# Designing a nanobody against a DUF951 protein

The target is a DUF951 domain-containing protein from Bacillota.

Target sequence: MKKYKVDDIVSLKKGHPCGENLWQIQRMGADIKLKCLGCDKNIWMKRLDFDKKIRKIKDKDGKMVAIVNYNPEEE

Starting nanobody, numbered sequentially along the chain: EVQLVESGGGLVQPGGSLRLSCAASGFTISTYIIAWFRQAPGKEREGVSGILVVVGRTYYADSVKGRFTISSDNAKNTVYLQMNSLRPEDTAVYYCARVVIKNGRPLGVSGAIYWGKGTLVTVSS

This is the structural model for those sequences.
């Protein structure tokens, strides 16, 4: 069951070296393309690695909530 | 093309208020940091306030905390700077910019990619 989709805003276990830890999912497949919202750089990671590293996601109210507590059907 | 257009500058007495607007075109502000900078005569341009619009995360220079409030309206693709309790030292040309964080600094001039033309704010009796 997927908890995230393209365009979702997430935070990861570690932030980007630029100092920001907010990412927009740009593309999903076997690899996930992420844009850092601090510096606009893109990174790619394997989906399995992303699933281990994701920590928070933005809900409909704009609040960053823990991924374990997030229910996308309430959106 | 990317454009940022500031408005709302003017002459105001000390203790007064002004609201600046930054209307963006050529891009949607939602996933970017939009920031205000200012340059007083004879001084270097300095960061004032910024907002990472999609999550409403705000940044303020220490000199304006508690007096200035940055906000956004996604439907109008516009960022606002509400300036209260204005002081003569706030006199400057105020610029809107689209920025990236560079060297860990969200309000650094070196992180500004696109600039507006500026709007003059004068605080004097």
């Amino acid at each position: 069951m997927k908890k995230y989709k393209v365009d979702d805003i997430v935070s990861l276990k570690k932030g980007h070296p630029c100092g920001e830890n907010l990412w927009q999912i740009q593309r999903m497949g076997a690899d996930i393309k992420l844009k850092c919202l601090g510096c606009d750089k893109n990174i790619w990671m394997k989906r399995l690695d992303f699933d281990k590293k994701i920590r928070k996601i933005k809900d409909k109210d704009g609040k960053m909530v823990a991924i374990v507590n997030y229910n996308p059907e309430e959106e | 093309e990317v454009q940022l257009v500031e408005s709302g500058g003017g002459l105001v007495q000390p203790g007064g208020s002004l609201r600046l607007s930054c209307a963006a075109s050529g891009f949607t502000i939602s996933t970017y940091i939009i920031a205000w900078f200012r340059q007083a005569p004879g001084k270097e341009r300095e960061g004032v306030s910024g907002i990472l619009v999609v999550v409403g995360r705000t940044y303020y220079a220490d000199s304006v905390k508690g007096r200035f409030t940055i906000s956004s309206d996604n439907a109008k693709n516009t960022v606002y700077l509400q300036m209260n309790s204005l002081r003569p030292e706030d006199t400057a040309v105020y610029y809107c910019a689209r920025v990236v964080i560079k060297n860990g600094r969200p309000l650094g001039v070196s992180g500004a990619i696109y600039w507006g033309k500026g709007t003059l704010v004068t605080v004097s009796s």

All structures and outcomes here are computed predictions, and none comes from measurement.

## Round 1: G104K

Binder G104, in CDR3, only grazes target C18. Is G104K a favourable change?

Result: Yes, it is predicted to be favourable, and G104K enters the parent sequence, the best design so far, on which each round builds. The lysine merely brushes target P17 and C18, so its contacts do not explain the gain.

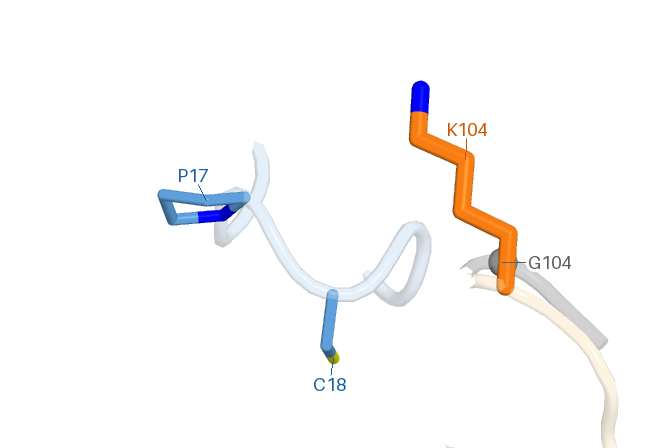
G104K beside target P17 and C18, with the old residue gray, the new one orange and target residues blue. Dashes in these pictures mark polar contacts in a single prediction; only those that persist from model to model count as bonds in the text.

## Round 2: I101S/K104S

In CDR3, I101 rests against target G38 and shares a backbone hydrogen bond with it, while K104 brushes target P17 and C18. What's the verdict on two serines?

Result: Unfavourable, with much weaker predicted binding. S101 keeps both G38 interactions, and S104 hydrogen-bonds to the backbone of target C18. Lost side-chain bulk may outweigh the added bonding, though neither replacement can be blamed alone.

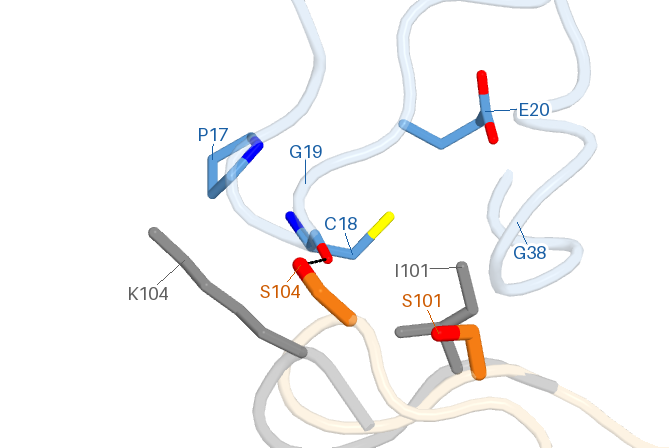
I101S/K104S with target P17, C18, G19, E20 and G38.

## Round 3: Y32V/L52F

Y32 in CDR1 lightly touches target K35 and D40, and L52 in CDR2 lies against target L37. Does Y32V/L52F gain or lose affinity?

Result: It loses predicted affinity. V32 has no lasting contact, F52 spreads over target E20, L22, L37 and G38, and binder R98 gains a salt bridge to target D40. Losing the tyrosine or crowding the acidic E20 with a nonpolar ring could be responsible.

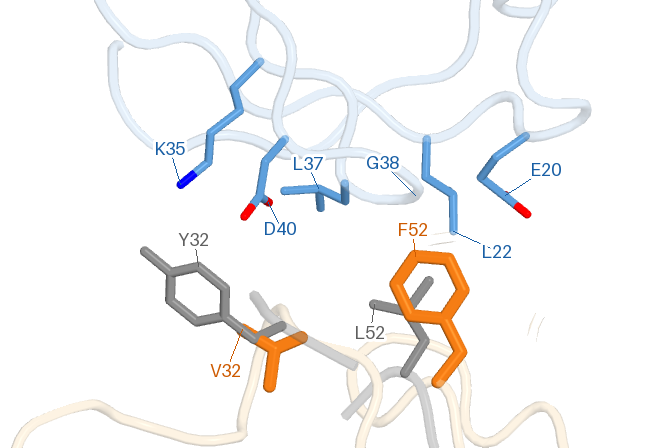
Y32V/L52F with target E20, L22, K35, L37, G38 and D40.

## Round 4: V100P

V100 in CDR3 sits against target C39 and D40. Does V100P leave binding intact?

Result: No, it is expected to impair binding severely, and no reliable bound arrangement emerges. Proline restricts the backbone and may distort the loop just where binder I101 bonds to target G38.

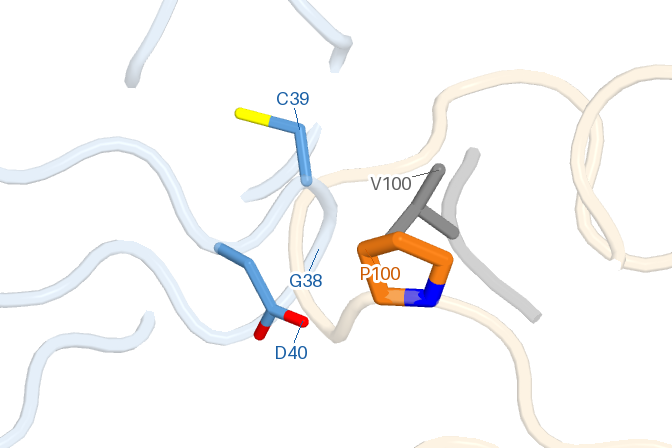
V100P laid onto the parent's pose, with target G38, C39 and D40.

## Round 5: I33R

I33 in CDR1 scarcely reaches target L37 and G38. Is binding up, down or flat after I33R?

Result: Up, by prediction, and I33R joins the parent sequence. Arginine forms a salt bridge with target E20, hydrogen-bonds to the L37 backbone and lies against G38. Nearby, binder T31 gains contact with target Q24 and a hydrogen bond to K35, while binder Y32 settles against target D40. The long, charged side chain probably engages polar groups that isoleucine cannot.

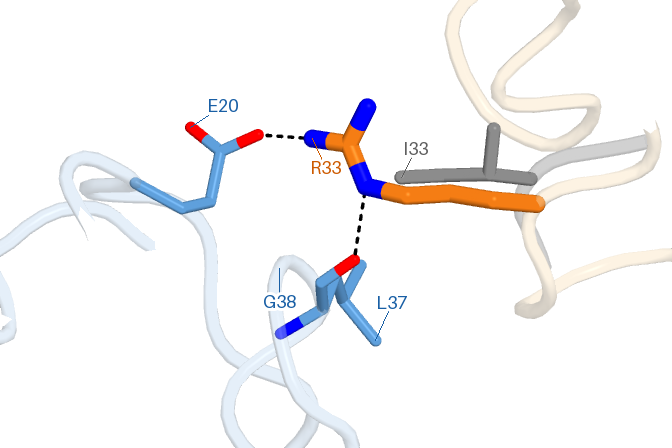
I33R with target E20, L37 and G38.

## Round 6: R98Y

R98 in CDR3 has only glancing contact with target D40. Does R98Y strengthen or weaken the complex?

Result: It weakens the modelled complex, although tyrosine both leans on D40 and hydrogen-bonds to it. A positive charge near this aspartate may be worth more than the closer contact.

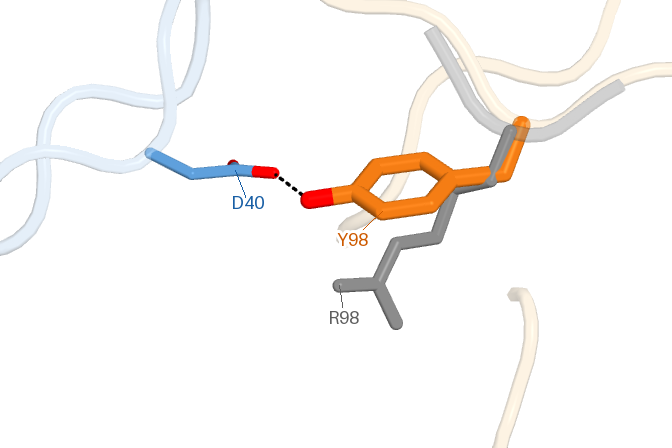
R98Y with target D40.

## Round 7: R33L/R57P

R33 in CDR1 and R57 in CDR2 both form salt bridges with target E20, and R33 also engages target L37 and G38. Is R33L/R57P favourable?

Result: No, it is predicted to be strongly unfavourable. Neither new residue keeps a stable contact, and the nanobody sits differently on the target. Removing both positive partners of E20 is a plausible cause, though proline may also disturb CDR2.

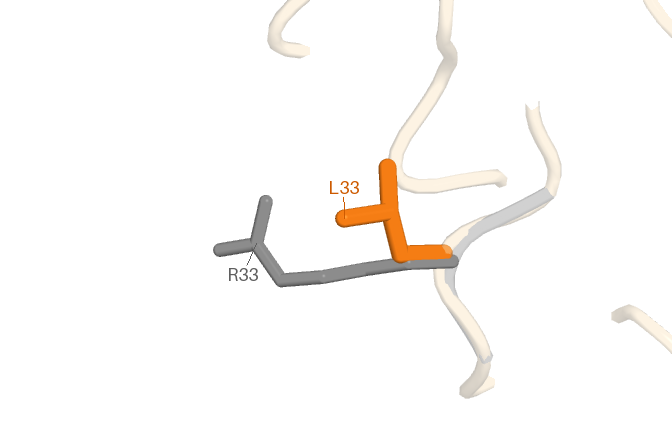
R33L, with the parent binder laid onto the new pose and no target residue close enough to draw.

## Round 8: I101L/G108L

In CDR3, I101 touches only target G38, to which its backbone bonds, and G108 makes no lasting contact. What's the verdict on two leucines?

Result: Favourable: predicted binding improves, and both enter the parent sequence. L101 keeps the backbone bond and now covers target C18, G19, E20 and G38, while L108 finds no steady partner. Binder Y32 gains a hydrogen bond to target K35, and binder K104 meets target G19. Leucine branches farther from the backbone than isoleucine and may fit this loop better, but a contribution from L108 cannot be excluded.

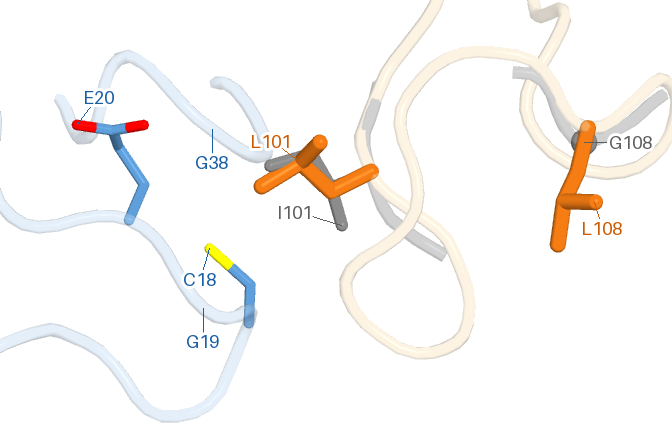
I101L/G108L with target C18, G19, E20 and G38.

## Round 9: R57K/K102R

Binder R57 pairs with target E20, while K102 in CDR3 has no stable contact. Does R57K/K102R gain or lose affinity relative to the parent sequence?

Result: It loses a great deal of predicted affinity, and the nanobody cannot be placed with confidence. Both charges are preserved, which suggests that side-chain shape matters at one or both positions.

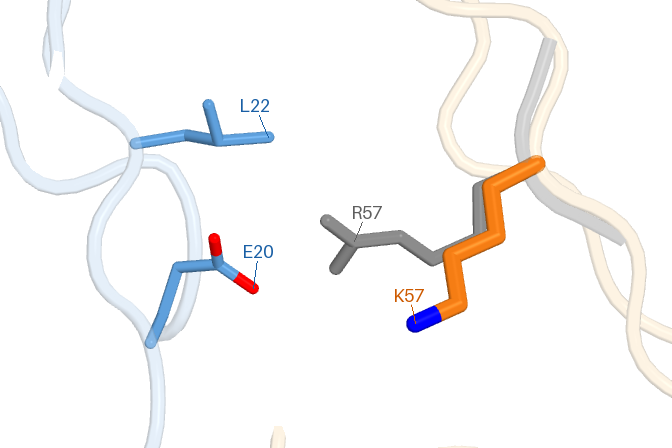
R57K from the double variant, laid onto the parent's pose, with target E20 and L22.

## Round 10: L101V

Binder L101 spans target C18, G19, E20 and G38. Does L101V leave binding intact?

Result: No, it impairs predicted binding. Valine retains the packing and backbone bond at G38 but loses C18, G19 and E20, probably because it is too short to reach them.

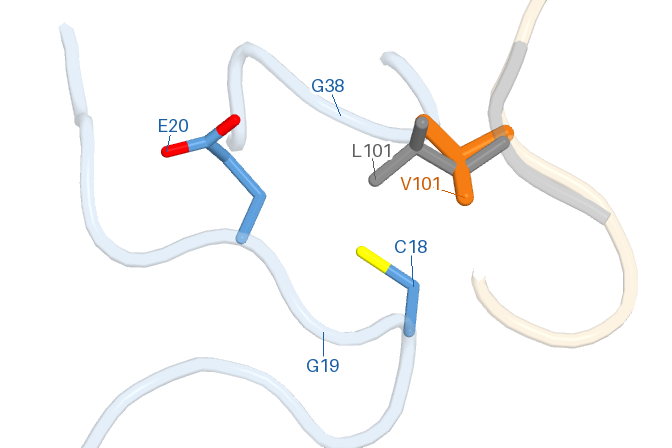
L101V with target C18, G19, E20 and G38.

## Round 11: V54A/L101H

V54 in CDR2 nestles against target I9 and K58, while binder L101 covers target C18 to E20 and G38. Is binding up, down or flat after V54A/L101H?

Result: Sharply down in the prediction. A54 loses its packing, though its backbone hydrogen-bonds to K58. H101 keeps most of leucine's contacts, losing G19 and adding a hydrogen bond to the C18 backbone. Polar bonds may be poor substitutes for nonpolar fit at either site.

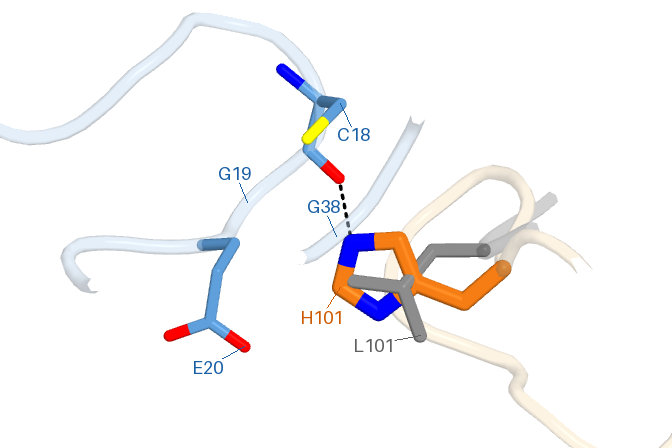
L101H with target C18, G19, E20 and G38.

## Round 12: R57K

Binder R57 forms a salt bridge with target E20. Does R57K alone strengthen or weaken the complex?

Result: It weakens the modelled complex. Lysine hardly reaches E20, suggesting that the bridge needs arginine's length and forked tip. The loss is smaller than in round 9, so K102R probably added harm there.

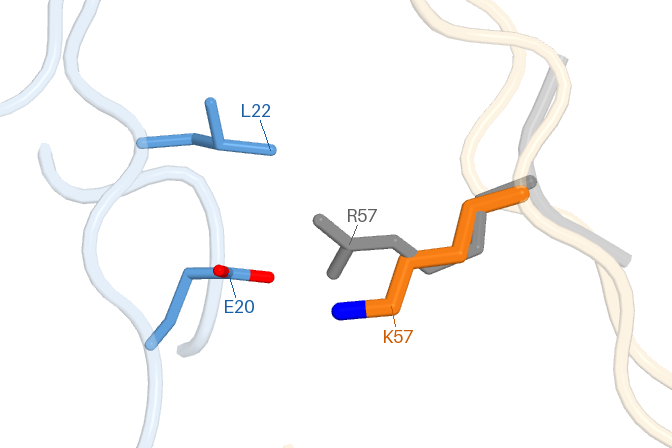
R57K with target E20 and L22.

## Round 13: Y59H

Y59 in CDR2 has no persistent contact with the target. Is Y59H a favourable change?

Result: It is about neutral for predicted binding, and the parent sequence keeps tyrosine. Histidine likewise finds no partner, which may explain the tolerance, although binder L101 loses its packing against target G19.

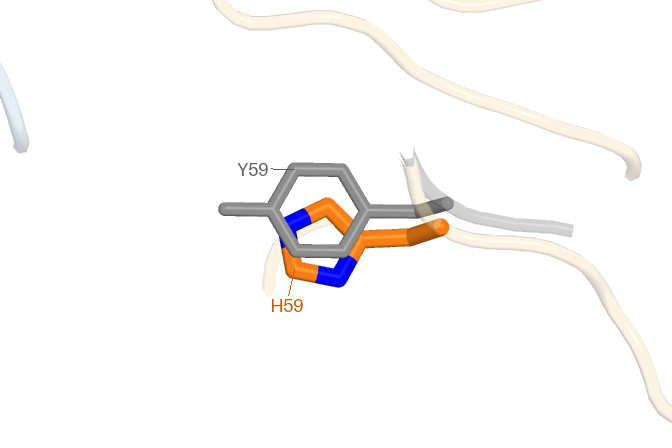
Y59H, with no target residue close enough to draw.

## Round 14: V54L

Binder V54 fits against target I9 and K58, both in strands. What's the verdict on V54L?

Result: Unfavourable, with far weaker predicted binding. Leucine keeps I9 but loses K58. Binder T31 and L52 also lose their packing against target Q24 and L37, respectively, so the larger side chain may push neighbouring parts of the interface apart.

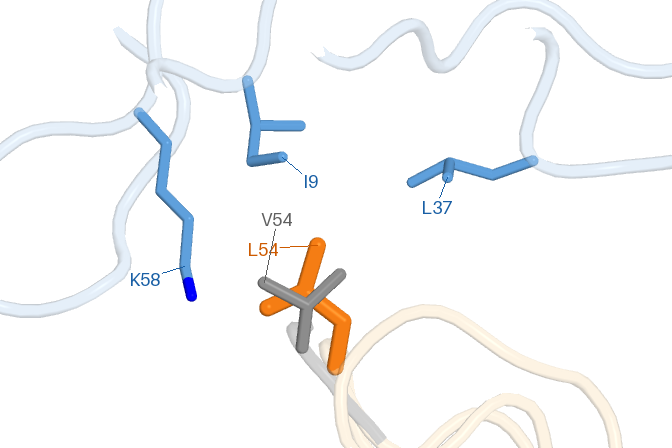
V54L with target I9, L37 and K58.

## Round 15: T31D

T31 in CDR1 touches target Q24 and hydrogen-bonds to target K35 through both backbone and side chain. Does T31D gain or lose affinity?

Result: It loses heavily in predicted affinity, leaving no trustworthy pose to inspect. Although aspartate might seem a natural partner for lysine, its shape and the cost of shielding its charge from water may not suit this site.

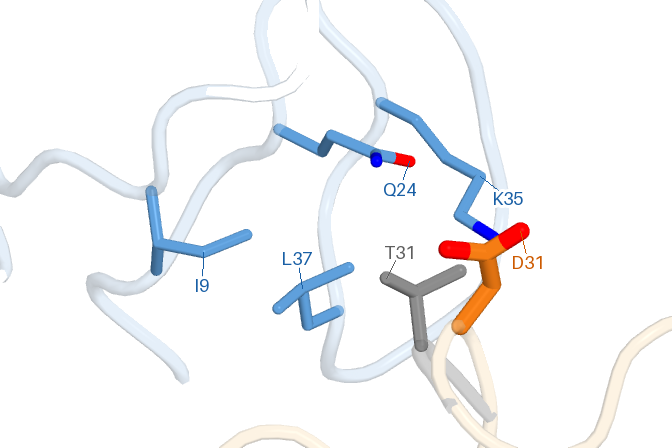
T31D laid onto the parent's pose, with target I9, Q24, K35 and L37.

## Round 16: R57V

Binder R57 reaches from CDR2 to pair with target E20. Does R57V leave binding intact?

Result: No, predicted binding is badly impaired, and the nanobody's placement is uncertain. Short, uncharged valine cannot form the salt bridge, which may be why it fares worse than lysine.

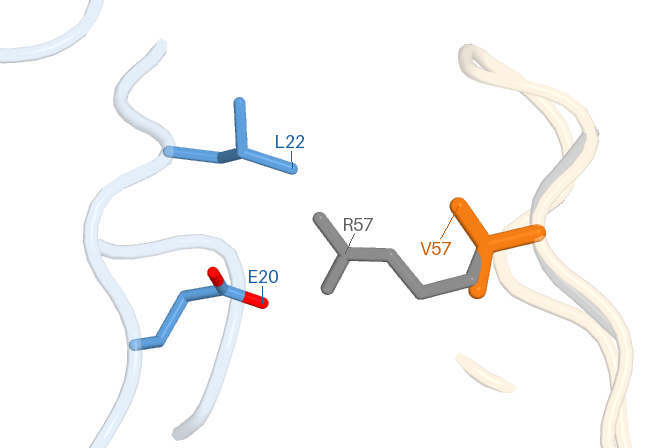
R57V laid onto the parent's pose, with target E20 and L22.

## Which design comes out best?

The best design carries I33R/I101L/G104K/G108L. It is predicted to bind far better than the starting nanobody, with moderate confidence in its modelled interface.

Final sequence: EVQLVESGGGLVQPGGSLRLSCAASGFTISTYRIAWFRQAPGKEREGVSGILVVVGRTYYADSVKGRFTISSDNAKNTVYLQMNSLRPEDTAVYYCARVVLKNKRPLLVSGAIYWGKGTLVTVSS

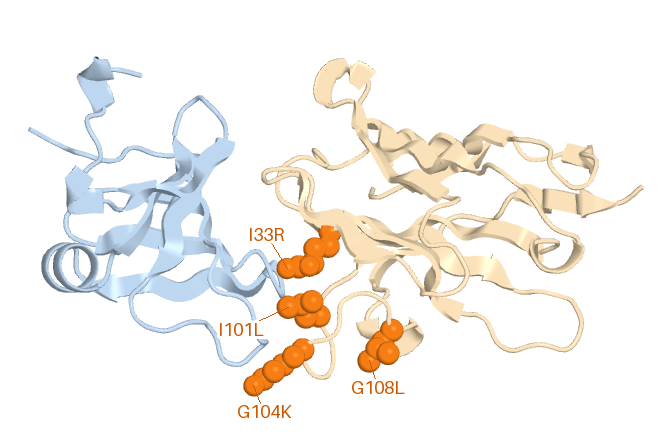
The final complex, with the target pale blue, the binder pale orange and side chains that differ from the start as orange spheres.

## What does this target want from a binder?

The predictions favour arginines at binder positions 33 and 57, both paired with target E20. In CDR3 they favour leucine at 101, covering target C18 to E20 while its backbone bonds to target G38, and valine at 100 against target C39 and D40. Lysine is preferred to glycine at binder position 104, for unclear reasons, and L108 is never tested alone.

On the target's strands, the predictions favour a compact valine at binder position 54 against I9 and K58, and a neutral, hydrogen-bonding threonine at binder position 31 beside Q24 and K35. Binder Y32, L52 and V55 complete the interface, though their individual contributions are untested.

The predictions argue against proline at 100, aspartate at 31, leucine at 54, tyrosine at 98, and shorter side chains at 57 or 101. They also caution against assuming that a conserved charge is safe, or that an extra hydrogen bond will repay lost packing or charge.